# Fitting a nanobody to a bacterial DNA alkylation repair enzyme

A glutamine on a helix, its amide able both to give and to accept hydrogen bonds, sits at the heart of the site on our target, a bacterial DNA alkylation repair enzyme. The binder is a nanobody that meets this site with its framework as well as its CDR loops.

Target sequence: MGFFANSKHGLAKAFEWSKHENEFIKRAGFVIMAAYGFADKAAGNEVFEQFFPVIEREANDDRIYVKKAVNWTLRNVGKRNVDLKKRAIVVAKRILAINSKSAKWIAKNAINELEKPDVNILNYPRNIYKPALLRVNR

Starting nanobody: QVQLQESGGGLVQPGGSLRLSCAASGDISNFLIQGWYRQSPGKQRELVATIFSDGSTNHVYSVKGRFTISRENAKNAWYLQMNSLKPEDTGVYYCHALSDDLRSSWGQGTQVTVSS

Predicted structure:
């Protein structure tokens, strides 16, 4: 289930909440970011590059709902297009080096998905990334 | 759309310092993010540092401890203090602002060259 993040303040709240000490507020911050990663069709890569330092900073949080939301955000951003996939894999490899059970799980899970040959790449924004299966050759 | 103009680039020796400035043509107080990106020869543009609407900052790993982003809302300006510069910091530096509807504004870029 995706969270709609088209309110004017949704992404500002997500960044604010991502550093909150309360587990469920921090989870909500990452859920908003994951929803932007999946649902936004137009924003350029620079928006999602802002998510990577936040993901890395919180990767050592062992709380299960935070860990899962951090991982989900990384995977969603990495599935937007081929360039963000490459970046997300680099970030995941840095996270793998963190001495934390959550960081190792987040990284291994993300790398396993993103490195699959059949990973579902959304190709957003589509004015830049035009998937062959969606092209009309008429 | 807000227009952005960088200044402060130049040639500097390794270990030296530069301060980049970005001036915006309009009010930036309602923007989500101001930041700096750079593009090194043969590479894609990459994030360097961010300042968020709440005043908190992020710096990428390669510049942490050496670069500091700051902002003056009253002047519609933000800055990148770059210390302990290395040859790998060479590139074109772009200021960036992100509005609350996720539209980017970019400067024209300023060259930073770090060489002996």
């Amino acid at each position: 289930m995706g969270f709609f993040a088209n309110s004017k303040h949704g992404l500002a709240k997500a960044f604010e909440w991502s550093k909150h000490e309360n587990e469920f507020i921090k989870r909500a911050g990452f859920v908003i970011m994951a929803a932007y990663g999946f649902a936004d069709k137009a924003a350029g890569n620079e928006v999602f590059e802002q998510f990577f330092p936040v993901i890395e900073r919180e990767a050592n949080d062992d709380r299960i709902y935070v860990k899962k939301a951090v991982n989900w955000t990384l995977r969603n951003v990495g599935k937007r297009n081929v360039d963000l996939k490459k970046r997300a894999i680099v970030v995941a490899k840095r996270i793998l080096a963190i001495n934390s059970k959550s960081a190792k799980w987040i990284a291994k899970n993300a790398i396993n998905e993103l490195e699959k040959p059949d990973v579902n790449i959304l190709n957003y924004p589509r004015n830049i990334y035009k998937p062959a299966l969606l092209r009309v050759n008429r | 759309q807000v227009q952005l103009q960088e200044s402060g680039g130049g040639l500097v020796q390794p270990g030296g310092s530069l301060r980049l400035s970005c001036a915006a043509s309009g009010d930036i107080s309602n923007f989500l993010i101001q930041g700096w990106y750079r593009q090194s020869p043969g590479k894609q543009r990459e994030l360097v540092a961010t300042i968020f609407s709440d005043g908190s900052t992020n710096h990428v790993y390669s510049v942490k401890g050496r670069f500091t982003i700051s902002r003056e809302n009253a002047k519609n300006a933000w800055y990148l203090q770059m210390n302990s510069l290395k040859p790998e910091d060479t590139g074109v530096y772009y200021c960036h602002a992100l509005s609350d509807d996720l539209r980017s504004s970019w400067g024209q870029g300023t060259q930073v060259t770090v060489s002996s």

All structures and binding effects here are computed predictions, with no experimental measurement behind them. Numbering runs sequentially along each chain and follows no antibody scheme.

At the start, binder Ile33, Tyr37, Leu47 and Thr50 surround target Gln50, while binder His96, Ser104 and Trp106 meet target Glu46. Each candidate is built from the working design, the best so far, and compared with it. All replacements are in the binder.

## Asp54Asn and Leu102Tyr

Problem: What follows from an amide in CDR2 and an aromatic ring in CDR3?

Solution: The candidate ranks far lower. Asp54 had formed a salt bridge with target Lys19, and Leu102 had rested against target Tyr36 and Ala43. Losing the charge may matter, but no reliable pose emerges to show new contacts.

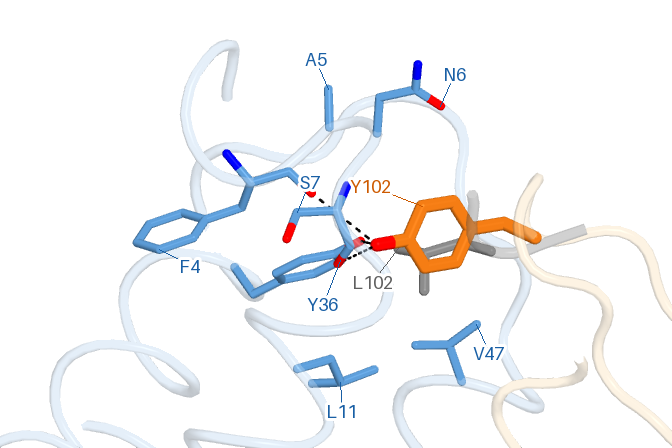
Leu102Tyr near target Leu11, Tyr36 and Val47, with the old side chain gray, the new one orange and target residues blue. The close-ups each come from a single predicted structure, whose polar contacts are dashed; the text counts only contacts that most of the models share.

## Phe52Met and Ser104Tyr

Problem: Suppose CDR2 gives up a ring and CDR3 gains one?

Solution: The pair is predicted to be very harmful. It removes the ring touching target Phe15 and the serine hydrogen-bonded to target Glu46. Tyrosine may be too large here, though the new arrangement is uncertain.

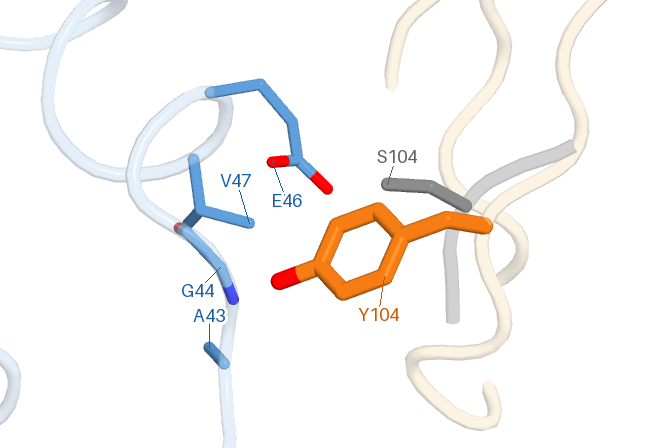
Ser104Tyr, laid onto the earlier design's pose, near target Glu46 and Val47.

## Ile33Leu and Ser104His

Problem: How does an isomer in CDR1 fare alongside histidine in CDR3?

Solution: It ranks far lower. Ile33 had lain against target Phe15 and Gln50, and Ser104 had bonded to target Glu46. Altered branching or added bulk could spoil the fit, but the binder cannot be placed confidently.

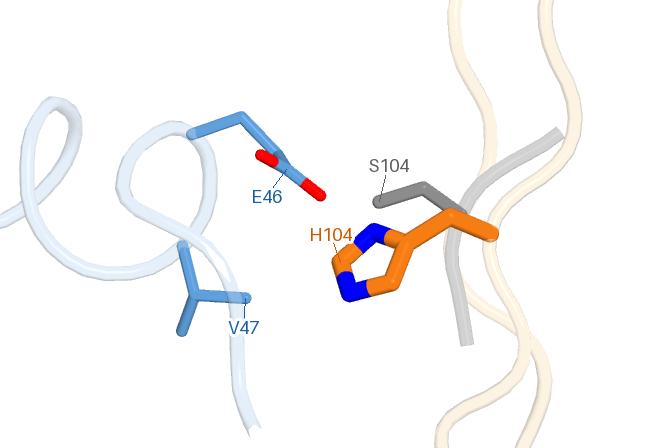
Ser104His beside target Glu46 and Val47.

## Phe52Pro and Asp54Ser

Problem: What happens when two CDR2 side chains shrink?

Solution: The ranking falls steeply. The ring against target Phe15 and the charge facing target Lys19 both disappear, and proline may distort the backbone. No dependable pose separates these explanations.

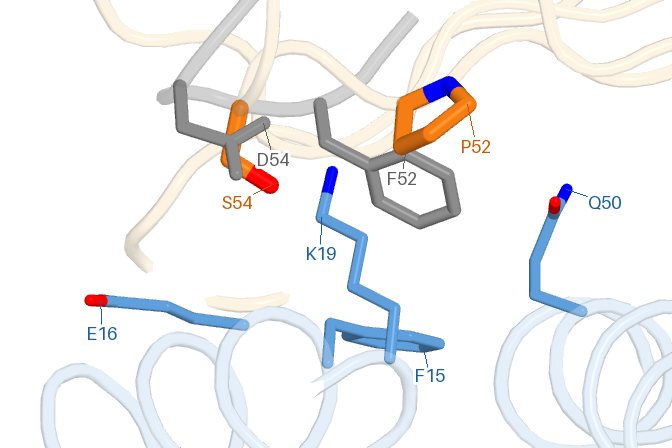
Phe52Pro and Asp54Ser near target Phe15 and Lys19.

## Thr50Ile and Phe52Asp

Problem: What if CDR2 becomes more hydrophobic at one position and charged at another?

Solution: Severe harm is predicted. Isoleucine lacks the hydroxyl that bonded to target Gln50, and aspartate seems a poor substitute for the ring against target Phe15. The new contacts remain unresolved.

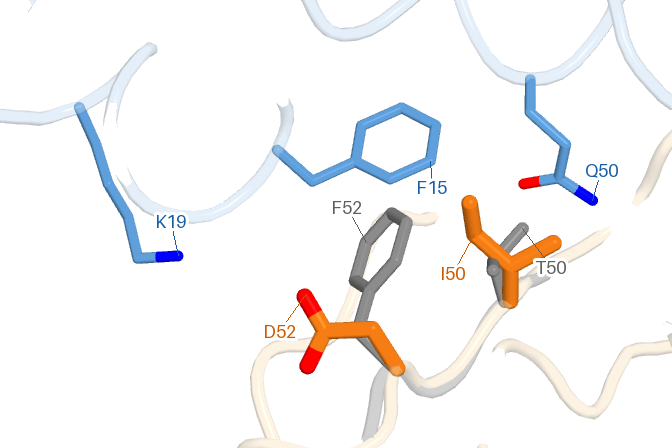
Thr50Ile and Phe52Asp, overlaid on the earlier design's pose, with target Phe15, Lys19 and Gln50.

## Asp54Pro and Ser104Val

Problem: How do nonpolar replacements in CDR2 and CDR3 compare?

Solution: They rank much lower. The modelled placement is unreliable, but neither side chain can reproduce its predecessor's polar link, to target Lys19 and Glu46 respectively.

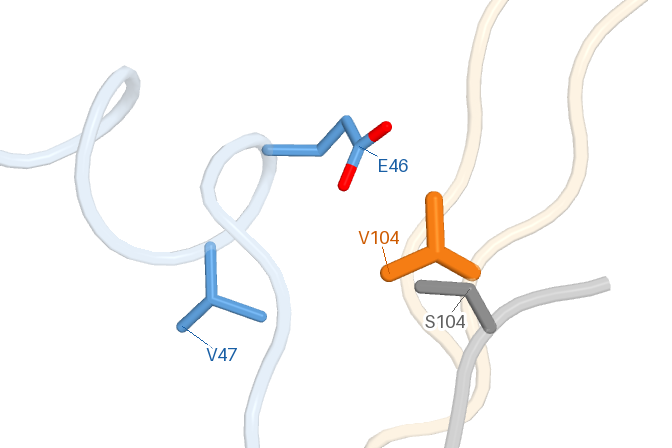
Ser104Val next to target Glu46 and Val47.

## Asp54Trp and Ser56Tyr

Problem: What do two more aromatic residues do to CDR2?

Solution: They are predicted to be strongly harmful. Ser56 had only grazed target Lys19, whereas Asp54 had paired with its charge. Without a trustworthy pose, lost charge and crowding are both plausible.

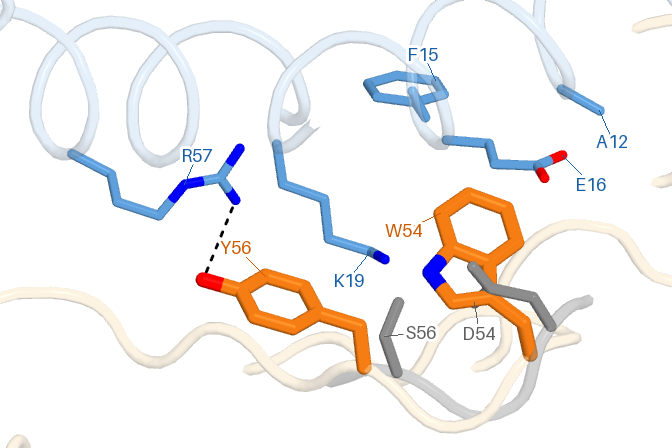
Asp54Trp and Ser56Tyr near target Phe15, Lys19 and Arg57.

## Phe52Tyr and Asp100Glu

Problem: What comes of adding a hydroxyl in CDR2 and lengthening an acid in CDR3?

Solution: This candidate ranks higher and becomes the working design. Tyr52 keeps the ring contact with target Phe15, while Glu100 only brushes target Lys8, against which aspartate had packed. These contacts do not explain the gain.

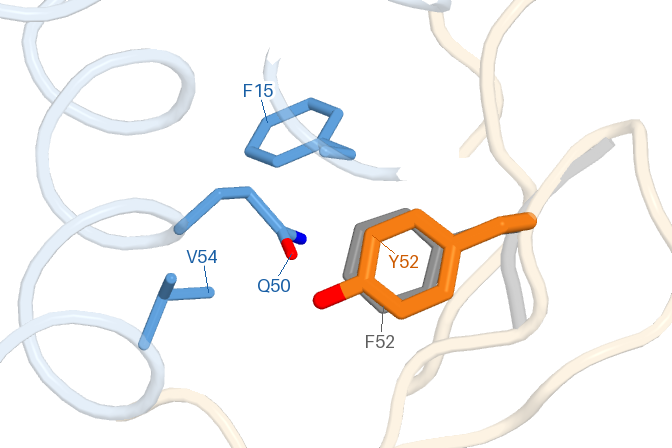
Phe52Tyr among target Phe15, Gln50 and Val54.

## Ser56Asn and Glu100Asp

Problem: What if CDR2 takes an amide while the CDR3 acid shortens again?

Solution: The result ranks lower. Asp100 regains its packing against target Lys8. However, Ser56 hydrogen-bonds to target Lys19 in the working design, and Asn56 merely leans on that lysine, which may account for the decline.

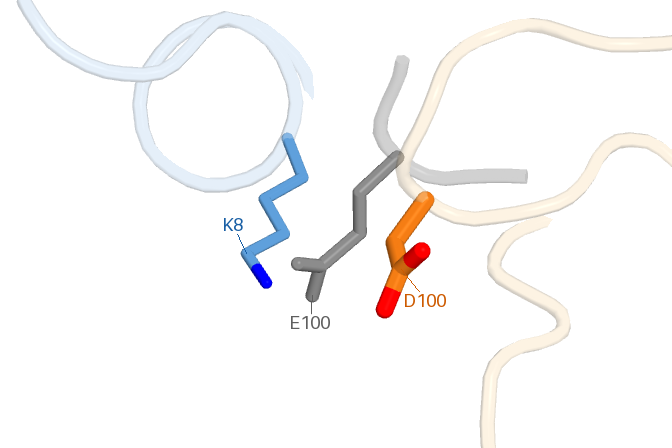
Glu100Asp beside target Lys8.

## Ile33Thr and Ser56Asp

Problem: How do a CDR1 hydroxyl and another CDR2 acid fare?

Solution: Together they are predicted to be helpful, and both are kept. Thr33 packs against target Gln50 as isoleucine did and adds a hydrogen bond to it. Binder Thr50 loses its bond to that glutamine, while Tyr52 gains one to its backbone. Asp56 exchanges serine's hydrogen bond for salt bridges with target Lys19 and Arg57. Either polar match could be responsible.

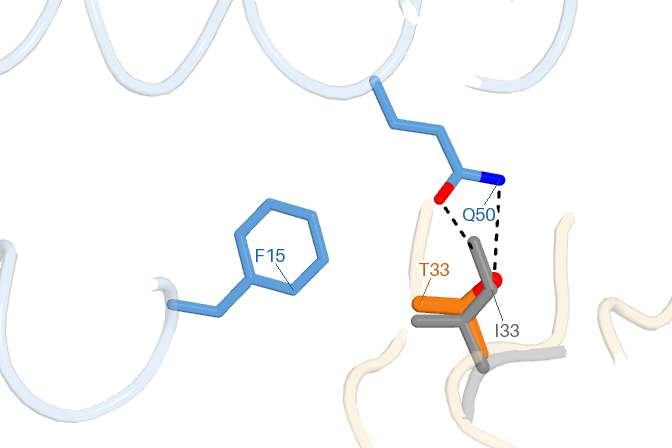
Ile33Thr with target Phe15 and Gln50.

## Glu100Ile and Leu102Tyr

Problem: What happens when CDR3 loses a charge and gains a ring?

Solution: The candidate ranks far lower. Ile100 scarcely reaches target Lys8, where Glu100 had been packing. Tyr102 keeps leucine's contact with target Tyr36, adds target Leu11 and bonds to the backbone of target Ser7. Elsewhere, Thr33 loses its bond to target Gln50 and Tyr37 lets go of target Glu46, suggesting that the new contacts disturb the central ones.

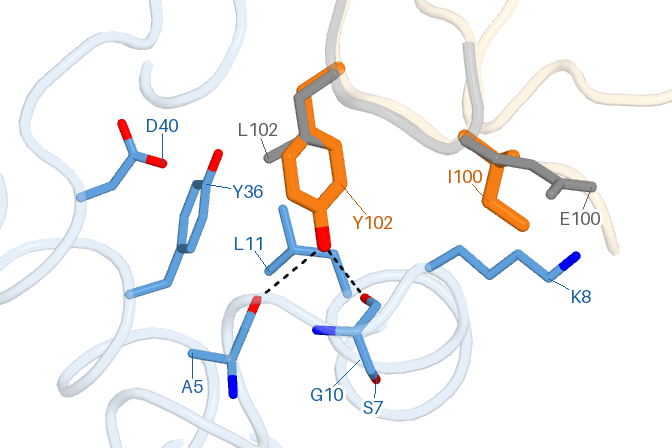
Glu100Ile and Leu102Tyr near target Ser7, Lys8, Leu11 and Tyr36.

## Asn30Arg and Glu100Tyr

Problem: Where do arginine in CDR1 and tyrosine in CDR3 leave the design?

Solution: It ranks higher, and both replacements carry forward. Tyr100 lies against target Lys8, His9 and Ala12, where glutamate met only the lysine. Position 30 makes no lasting contact before or after, so the broad ring is the likelier contributor, though it is not tested alone. The gain comes despite Asp56 losing target Arg57 and Tyr52 losing its backbone bond to target Gln50.

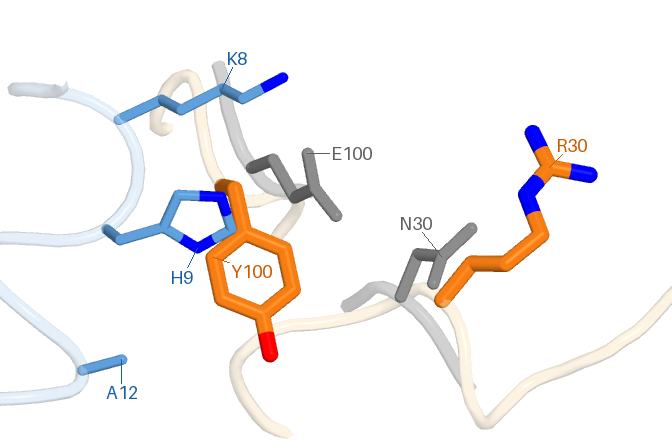
Asn30Arg and Glu100Tyr with target Lys8, His9 and Ala12.

## Leu32Ile and Tyr100Thr

Problem: What do beta-branched residues in CDR1 and CDR3 change?

Solution: The pair is predicted to be harmless, but the working design stays. Position 32 shifts from target Leu11 and Ala12 to Ala12 and Phe15, and Thr100 loses the ring's contacts. Gains elsewhere may compensate, including the restored bridge from Asp56 to target Arg57.

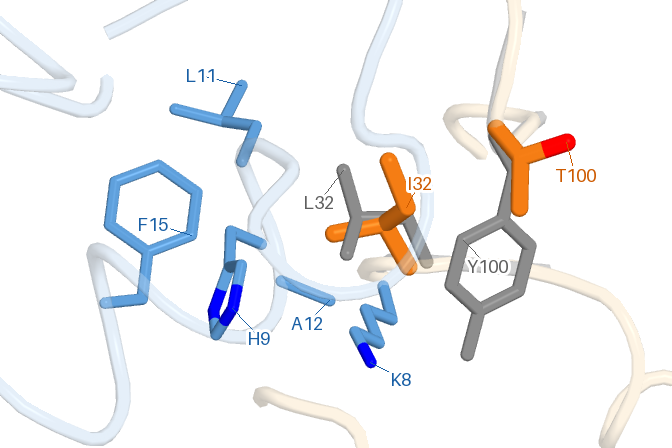
Leu32Ile and Tyr100Thr near target Lys8, Leu11, Ala12 and Phe15.

## Asp54Thr and His96Arg

Problem: What if CDR2 sheds an acid while CDR3 acquires arginine?

Solution: The candidate ranks much lower. Thr54 barely reaches target Glu16 and Lys19, and its predecessor's salt bridge is gone. Arg96 touches target Glu46 as histidine did and bonds to target Gln50, which loses its hydrogen bond with binder Tyr37 and its packing with binder Leu47. Lost charge pairing and competition for the glutamine could both contribute.

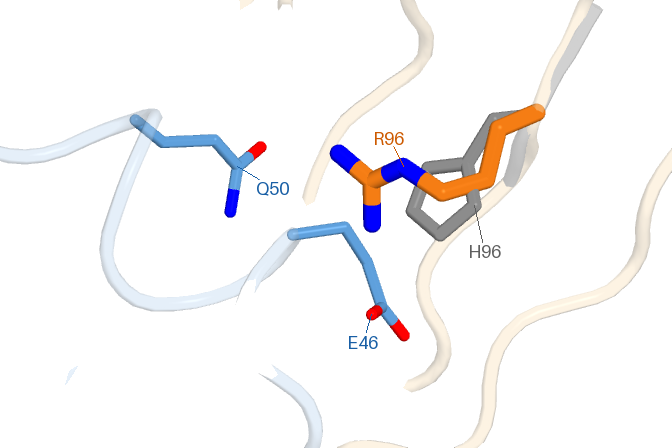
His96Arg beside target Glu46 and Gln50.

## Tyr52Phe and Leu102Ile

Problem: How much do a CDR2 hydroxyl and CDR3 branching matter?

Solution: The ranking is essentially unchanged, and neither replacement is kept. Phe52 still meets target Phe15, suggesting that the ring matters more than its hydroxyl. Ile102 retains target Val47 and trades target Tyr36 and Ala43 for Leu11.

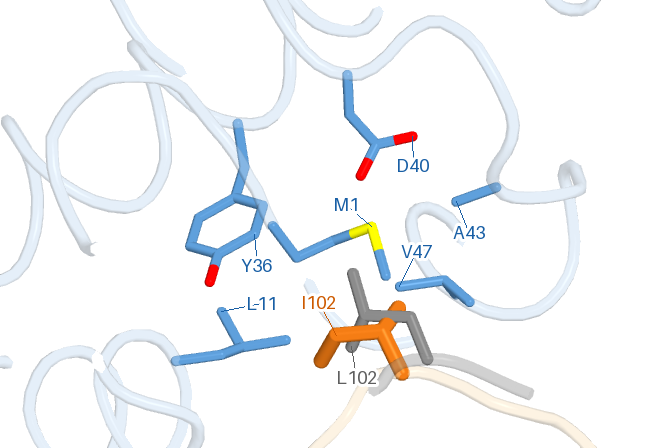
Leu102Ile among target Leu11, Tyr36, Ala43 and Val47.

## Thr33Tyr and Leu102Lys

Problem: What follows from a ring in CDR1 and a positive charge in CDR3?

Solution: The combination is predicted to be very harmful. Tyr33 touches target Gln50 without threonine's hydrogen bond, although binder Thr50 regains one. Lys102 keeps target Tyr36 and bridges to target Asp40 but leaves target Ala43 and Val47. Bulk at position 33 or lost nonpolar packing may outweigh the bridge.

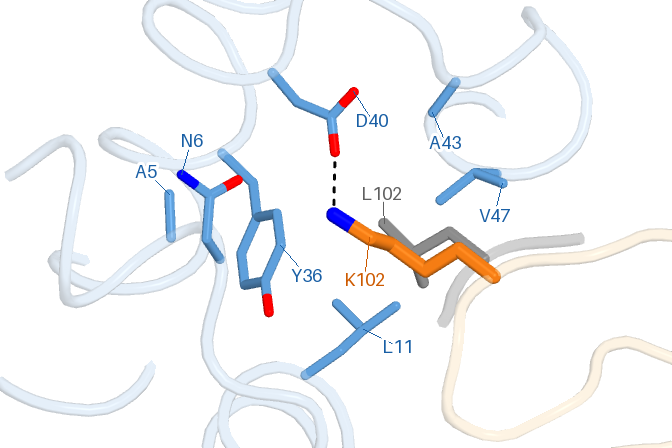
Leu102Lys near target Tyr36, Asp40, Ala43 and Val47.

## Thr33Asn and Leu102Arg

Problem: How do asparagine and arginine fare at those same positions?

Solution: They rank about level with the working design, which stays. Asn33 preserves the hydrogen bond to target Gln50, with less packing. Arg102 leaves target Ala43 and Val47, but touches target Leu11, bonds to target Tyr36 and bridges to target Asp40. Since lysine also forms that bridge, it cannot alone decide the outcome.

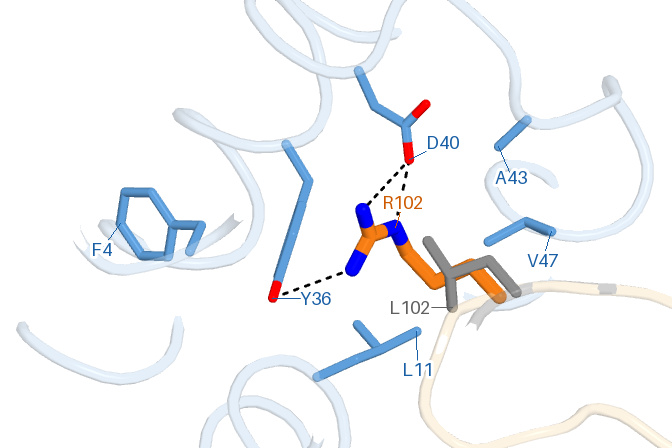
Leu102Arg with target Leu11, Tyr36 and Asp40.

## The resulting design

The best design carries Asn30Arg, Ile33Thr, Phe52Tyr, Ser56Asp and Asp100Tyr. It ranks far higher than the start, and its interface is predicted with confidence.

Final nanobody: QVQLQESGGGLVQPGGSLRLSCAASGDISRFLTQGWYRQSPGKQRELVATIYSDGDTNHVYSVKGRFTISRENAKNAWYLQMNSLKPEDTGVYYCHALSYDLRSSWGQGTQVTVSS

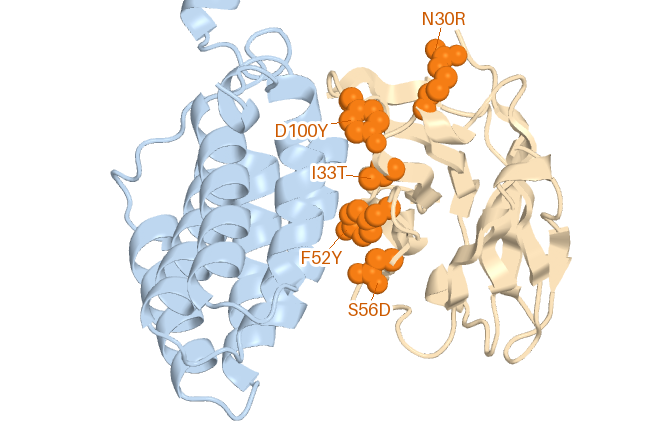
The whole final complex, with the target pale blue, the binder pale orange and side chains that differ from the start as orange spheres.

## What this target wants

The predictions favor an undisturbed network around target Glu46 and Gln50, supplied by binder Tyr37, Leu47, His96, Ser104 and Trp106, with a small hydrogen-bonding residue such as threonine or asparagine at position 33. In CDR2 they favor phenylalanine or tyrosine at 52 against target Phe15, and aspartates at 54 and 56 facing target Lys19.

CDR3 allows some choice. Tyrosine at 100 covers target Lys8, His9 and Ala12, though threonine is tolerated alongside Leu32Ile. Position 102 accommodates leucine, isoleucine or arginine in the combinations tried.

The predictions discourage removing Asp54 or the ring at 52, enlarging Ser104, and placing tyrosine at 33 or 102. Because every candidate pairs two replacements, each of these preferences remains an inference.